Q: The target is a cold-shock protein from Streptomycetaceae: MSYDNKAEGQVKWFNSEKGFGFIAQDSEPDKPLPDVFVHYSAIIVEPGKYRELVDGQRVRFLITRGQKGLQAEEVEPLSKPVQGAHHRH

The starting nanobody, numbered sequentially, is: QVQLQESGGGLVQAGGSLRLSCAASGHTDVLAIMGWFRQAPGKEREFVGAIILYFDITSYADSVKDRFTISRDNAKNTVYLEMNNLKPEDTAVYYCAAALRASSLELRASDVDYWGQGTQVTVSS

The predicted pose of the binder on its target:
């Protein structure tokens, strides 16, 4: 179990009004991994920016495993949202 | 691998209540979403409701909204369907479902990774 390295993935969807979504983990095509829940409070943002993600955004994050399942922590966006991008749900 | 076991089905009069249980065993901590589907004779399996496991966020089909409630006991890896004010049109085989990935707040049958065996609910007038 790797606990010193962050996982990487892509935001599958994020509902900004409800403040949560799921991240699709990077995986081999024939070995899919479970989606990882992300709450807005786990997102690392620059001061003055909203804690939100957009569908398709690349992220780096820690996975924690608990009674409620897998959760992302310390979620770092690896790319900025493109200005004028359309959000899909 | 995950196994799902439903219980609590049976015969009930219209207006009555019934509580279904779905016990999950195996590698359940990787599940993102669980839910309930039902299939009446001669009909396709239809979505009833779902729960996103991390925050217990629920969603329901319009036909059962306000009458059915999904909850869970995380300590027992068990999801419940509390059905109130039952009607004859609620008669169906009810299936527990679980998925590793949550494509939306609801659960689509095509996204289900694990199905239970089903439990019969019959509502008489």
């Amino acid at each position: 179990m790797s606990y010193d390295n962050k996982a990487e993935g892509q935001v599958k969807w994020f509902n900004s009004e409800k403040g949560f979504g799921f991240i699709a983990q990077d995986s081999e095509p024939d070995k899919p991994l479970p989606d990882v829940f992300v709450h807005y409070s786990a997102i690392i943002v620059e001061p003055g920016k909203y804690r939100e993600l957009v569908d398709g955004q690349r992220v780096r994050f820690l996975i924690t495993r608990g009674q409620k399942g897998l959760q992302a922590e310390e979620v770092e966006p690896l790319s900025k949202p493109v200005q004028g991008a359309h959000h899909r749900h | 691998q995950v196994q799902l076991q439903e219980s609590g089905g049976g015969l009930v009069q219209a207006g009555g209540s019934l509580r279904l249980s779905c016990a999950a065993s195996g590698h359940t901590d990787v599940l993102a979403i669980m839910g309930w589907f039902r299939q009446a004779p001669g009909k396709e399996r239809e979505f009833v409701g779902a729960i996103i496991l991390y925050f217990d966020i629920t969603s329901y089909a319009d036909s059962v909204k306000d009458r059915f409630t999904i909850s869970r006991d995380n300590a027992k890896n068990t999801v419940y369907l509390e059905m109130n004010n039952l009607k004859p049109e609620d008669t169906a085989v009810y299936y527990c479902a679980a998925a590793l990935r949550a494509s939306s707040l609801e659960l689509r049958a095509s996204d289900v990774d694990y199905w239970g065996q089903g439990t019969q609910v019959t509502v008489s007038s």

A: All structures and outcomes here are computed predictions, with no experimental confirmation.

Q: What do D to F at position 29, Y to I at 54 and R to S at 101 do to the binder's predicted affinity?

A: They lower it. The original residues supply, respectively, a salt bridge to target R65, a hydrogen bond to target Q71 and packing against target D35. The variant has no reliable pose, and no single edit can be blamed.

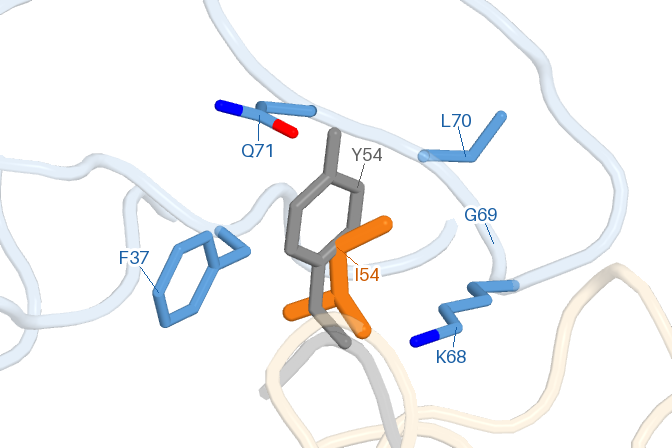
Y to I at 54 near target F37, K68 and Q71, with the old side chain gray, the new orange and target residues blue. Throughout, dashed lines are the polar contacts of just the one model drawn; only those that persist from model to model count as bonds in the text.

Q: Is A to Q at position 32 a predicted downgrade from the starting design?

A: Yes, a downgrade. This CDR1 alanine rests against target F22. The variant cannot be placed confidently; glutamine may be too large here.

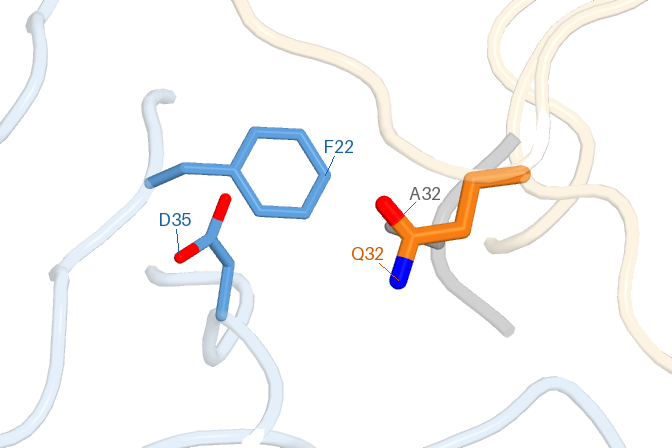
A to Q at 32 near target F22 and D35.

Q: Which way does predicted affinity move with S to I at position 104?

A: Downward. This CDR3 serine only grazes target W13 and the variant's pose is uncertain, so contacts don't explain the drop.

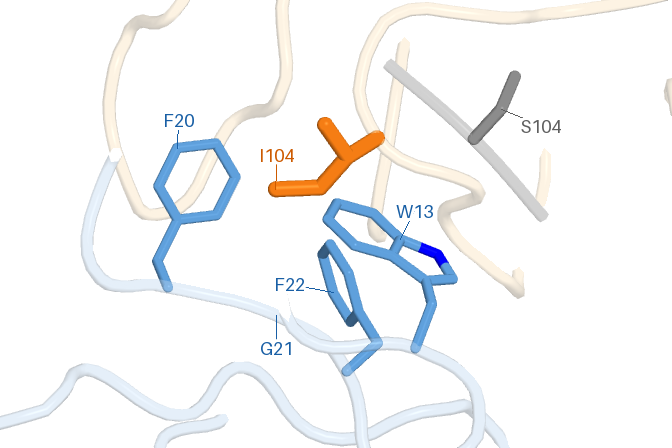
S to I at 104, overlaid on the earlier pose near target W13 and F20.

Q: Can F to I at position 55 be regarded as beneficial for modelled binding?

A: Yes, greatly, making this the best design so far. In CDR2, phenylalanine lies against target F37 and H39, whereas isoleucine meets target F20 and F37. Binder Y54 also gains contact with target G69. The smaller, branched hydrocarbon probably fits the two rings better.

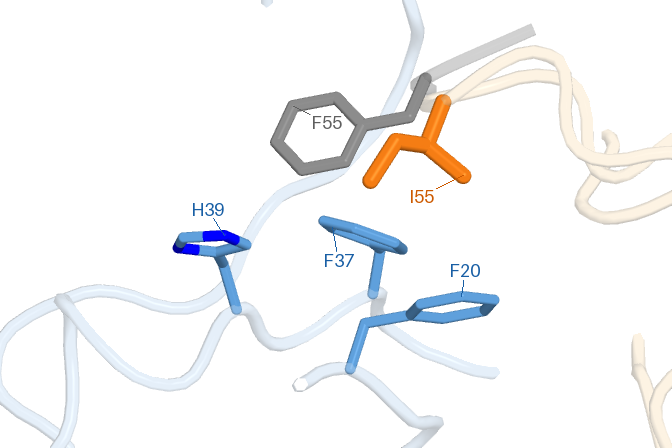
F to I at 55 near target F20, F37 and H39.

Q: Do Y to S at position 54, I to F at 57 and R to N at 101 improve predicted binding?

A: Yes, and all three carry forward, though their shares are unknown. Serine gives up tyrosine's hydrogen bond to target Q71, keeps touching F37 and bonds to K68's backbone. Phenylalanine spans target K18 as well as F20. Asparagine trades arginine's bond to the target's L33 backbone for one to D35. Binder D56 also gains a salt bridge to target K68.

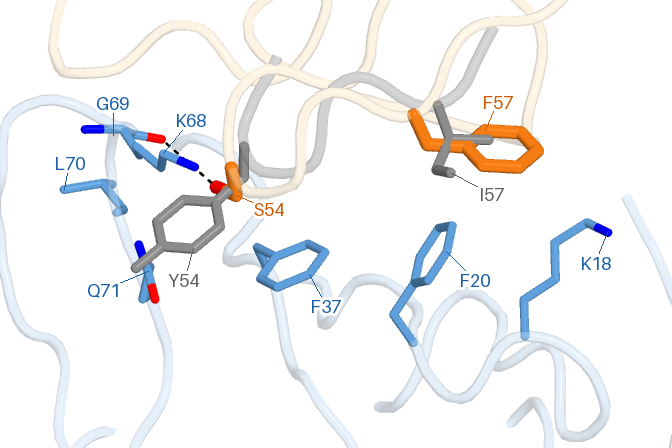
Y to S at 54 and I to F at 57 near target K18, F20, F37 and K68.

Q: Is binding expected to get better with L to V at position 100, S to R at 104 and L to R at 105?

A: No, far worse. Binder L100 lies against target P34 and shares a backbone hydrogen bond with D35; valine only brushes them. Binder L105 covers target W13, K18 and F20, where arginine finds no stable contact. Position 104 still skims target W13.

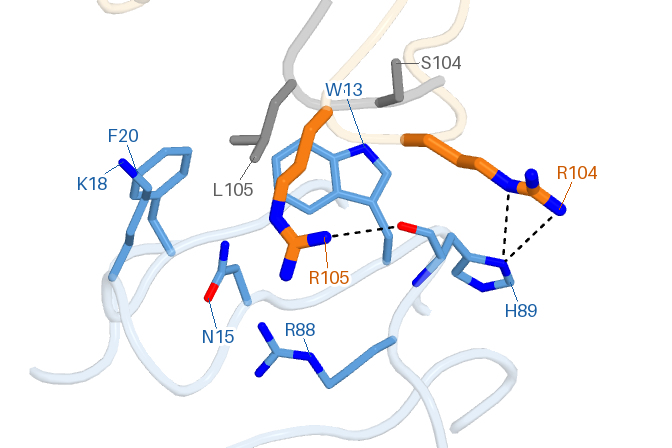
L to R at 105 and S to R at 104 near target W13, K18 and F20.

Q: What do S to A at position 54, I to G at 55 and L to G at 105 do to predicted affinity?

A: They lower it sharply, leaving no dependable pose. The glycines remove side chains that cover target W13, F20 and F37, a plausible cause, while alanine cannot make serine's bond to target K68.

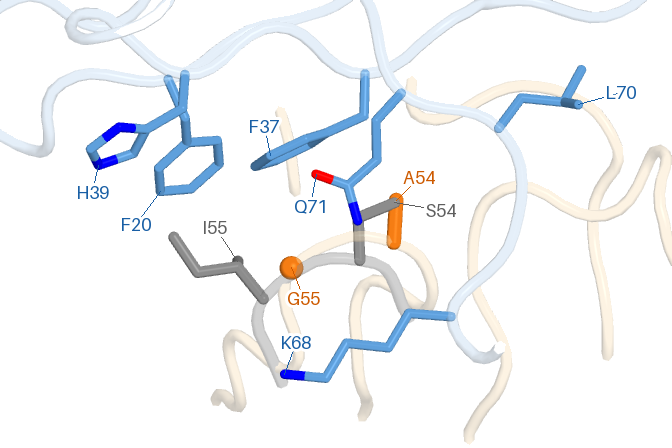
S to A at 54 and I to G at 55 near target F20, F37 and K68.

Q: Should V to R at position 30, N to Y at 101 and S to R at 103 count as a predicted downgrade?

A: Yes, a large one. Beforehand, valine touches target P34, asparagine bonds to target D35, and serine's backbone bonds to target W13. Three bulkier residues may crowd the interface, but the new pose is too uncertain to tell.

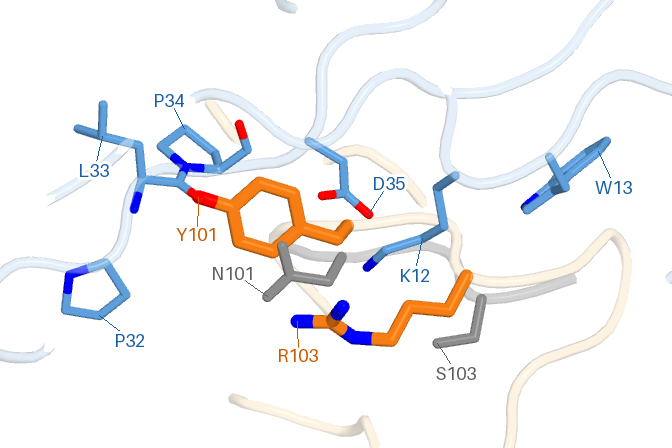
N to Y at 101 and S to R at 103, overlaid on the earlier pose near target K12, W13 and D35.

Q: Where does modelled affinity go with S to N at position 103 and S to R at 104?

A: Downward. Position 103 swaps its backbone bond to target W13 for a hydrogen bond to K12, and 104 remains peripheral. Binder L100 loses its packing against target P34, which may contribute.

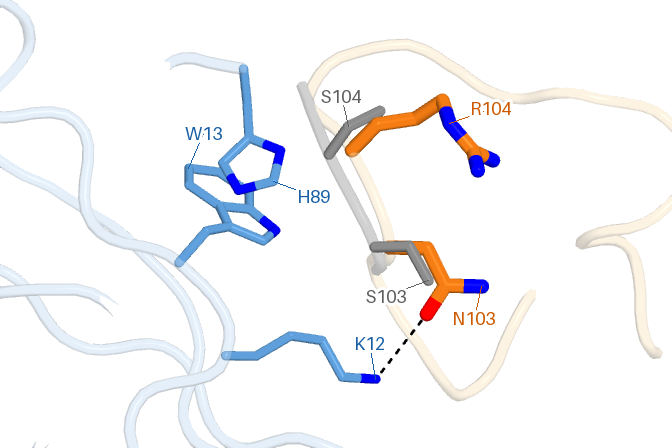
S to N at 103 and S to R at 104 near target K12 and W13.

Q: Is I to R at position 55 beneficial for predicted binding?

A: No, it is detrimental. Arginine keeps contact with target F20 and F37 and adds a hydrogen bond to H39, while binder D29 gains a backbone bond to target L70. Placing a charge against nonpolar rings may cost more than those bonds return.

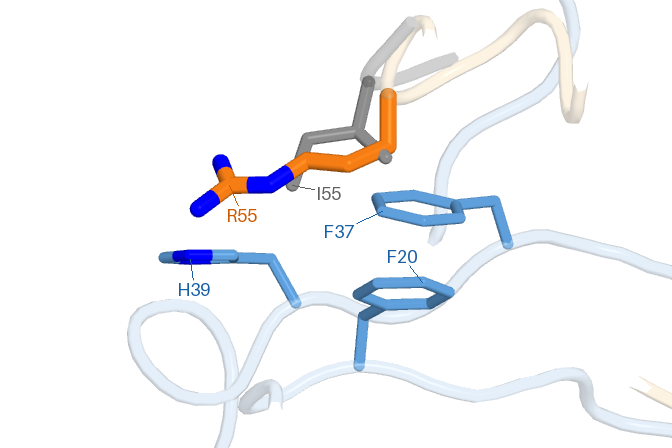
I to R at 55 near target F20, F37 and H39.

Q: Does L to G at position 105 alone improve computed binding?

A: No, it makes it much worse, and no trustworthy pose emerges. Glycine has no side chain to lay across target W13, K18 and F20, so this step suggests the leucine is a hydrophobic anchor.

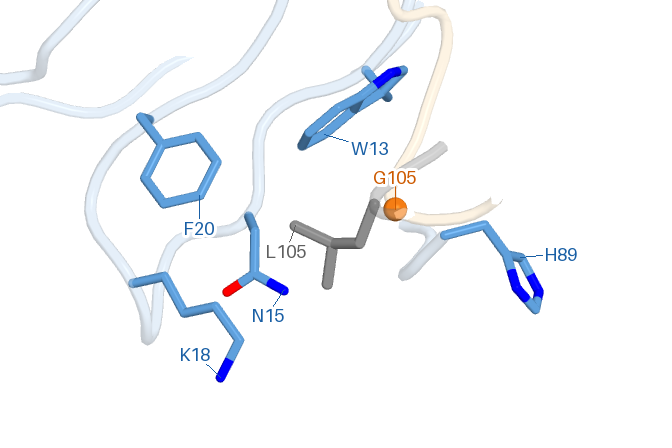
L to G at 105, overlaid on the earlier pose near target W13, K18 and F20.

Q: Do S to A at position 54 and S to N at 103 make predicted binding better?

A: Yes, it goes up, giving a new best design so far. Alanine stays against target F37 but drops the bond to K68. Asparagine bonds to target K12 in place of W13, and binder D29 gains a backbone bond to target L70. Each edit appears in an earlier losing step, so a group's result need not describe its members.

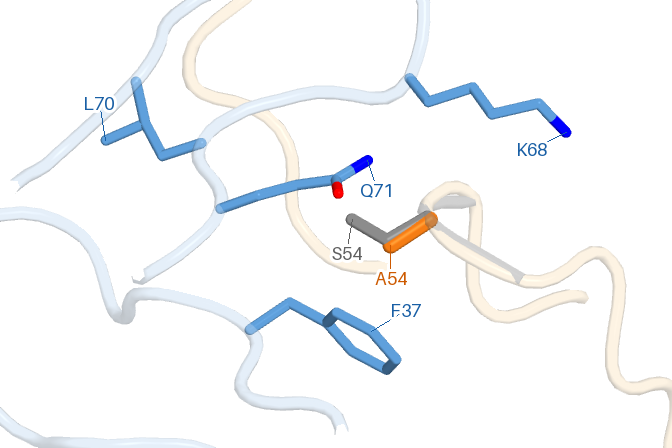
S to A at 54 near target F37 and K68.

Q: What do A to I at position 54 and N to G at 103 do to expected affinity?

A: They lower it greatly. Isoleucine reaches target K68 and Q71 besides F37, but glycine loses the bond to target K12. Binder D29 lets go of target L70, and binder N101 shifts its bond to target D35's backbone. Either crowding at 54 or a looser CDR3 could be responsible.

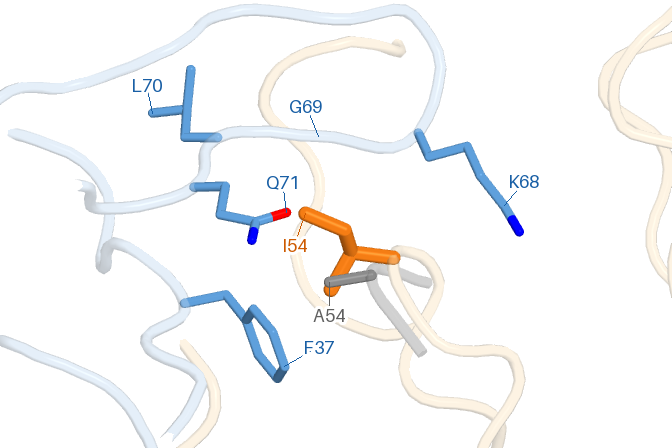
A to I at 54 near target F37, K68 and Q71.

Q: Are A to Q at position 32, N to S at 101 and S to R at 104 a predicted downgrade from the best design so far?

A: Yes, a steep one. Glutamine stays on target F22 and bonds to D35's backbone, serine keeps a bond to D35, and arginine hardly reaches W13. Binder N103 gains a backbone bond to target W13, but binder L100 loses its hold on target P34 and D35, as binder D29 does on target L70. Those losses may outweigh the gains.

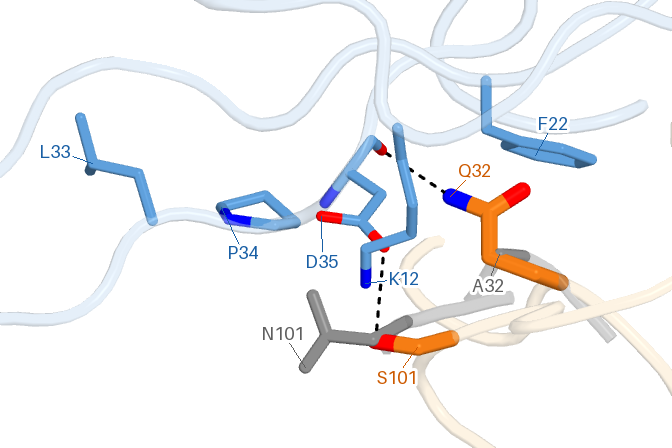
N to S at 101 and A to Q at 32 near target F22, P34 and D35.

Q: Which direction does predicted affinity take with N to G at position 103 and S to R at 104?

A: Sharply downward. Glycine exchanges the bond to target K12 for a backbone bond to W13, which position 104 still only brushes. Added flexibility or charge might hurt; this step cannot separate them.

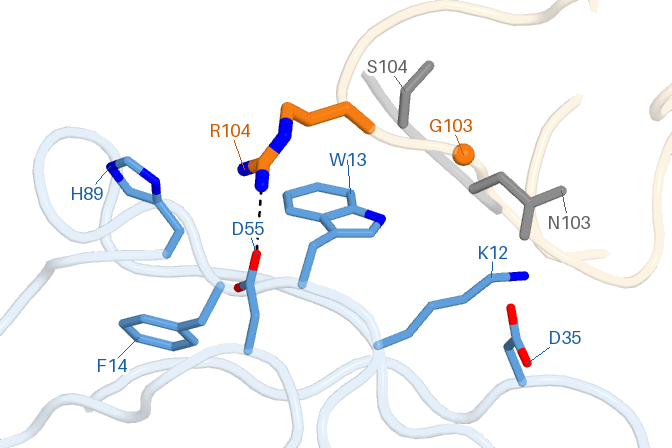
N to G at 103 and S to R at 104 near target K12 and W13.

Q: Can V to I at position 30, A to Q at 32 and S to R at 104 be considered beneficial for modelled binding?

A: No, they are strongly detrimental. Position 30 leaves target P34 and merely grazes R65. Glutamine adds packing and a hydrogen bond at target D35 while keeping F22, and 104 remains marginal. The enlarged CDR1 may fit less well.

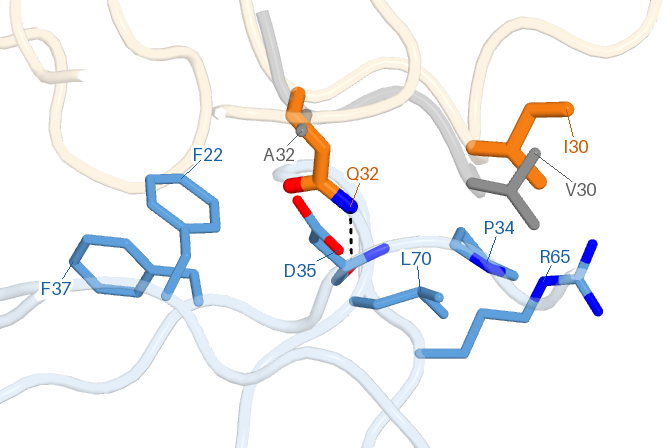
A to Q at 32 and V to I at 30 near target F22, P34, D35 and R65.

Q: Do N to S at position 101 and S to R at 104 improve predicted binding?

A: No, they make it worse. Asparagine's hydrogen bond and packing with target D35 give way to faint contact with K12 and D35. Arginine, still at the edge of target W13, seems to offer nothing in return.

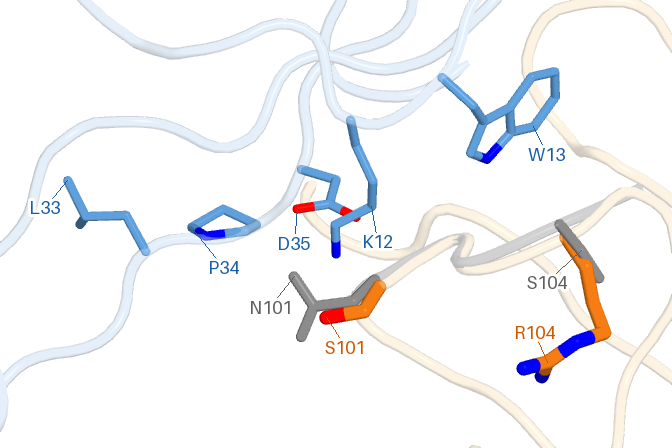
N to S at 101 and S to R at 104 near target K12, W13 and D35.

Q: Which design is best overall?

A: The one from step 12, with a confidently modelled interface and far better predicted binding than the start. It carries Y to A at position 54, F to I at 55, I to F at 57, R to N at 101 and S to N at 103.

Its sequence is: QVQLQESGGGLVQAGGSLRLSCAASGHTDVLAIMGWFRQAPGKEREFVGAIILAIDFTSYADSVKDRFTISRDNAKNTVYLEMNNLKPEDTAVYYCAAALNANSLELRASDVDYWGQGTQVTVSS

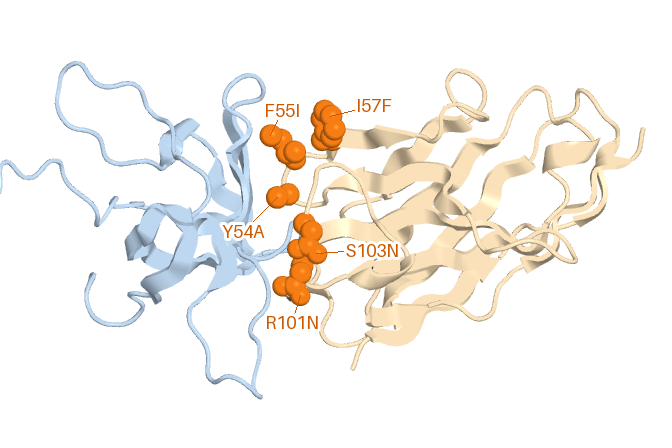
The final complex, with the target pale blue, the binder pale orange and side chains that differ from the start as orange spheres.

Q: What does this target want from a binder?

A: The predictions favor nonpolar cover for the aromatic residues on its strands: W13, F20, F22 and F37. Single edits support binder I55, L105 and the small A32. Binder I52, A54 and F57 complete that surface, though none is tested alone.

Around it, the favored design makes polar contacts: binder D29 and D56 form salt bridges with target R65 and K68, and binder N101 and N103 bond to target D35 and K12. Binder V30 and L100 rest on target P34, while CDR3's backbone bonds to target W13 and D35.

The predictions disfavor phenylalanine or arginine at binder position 55, glycine at 105, glutamine at 32 and isoleucine at 104. Isoleucine at 54, glycine at 103 and arginine at 104 appear only in losing combinations, so they are suspect without being individually implicated.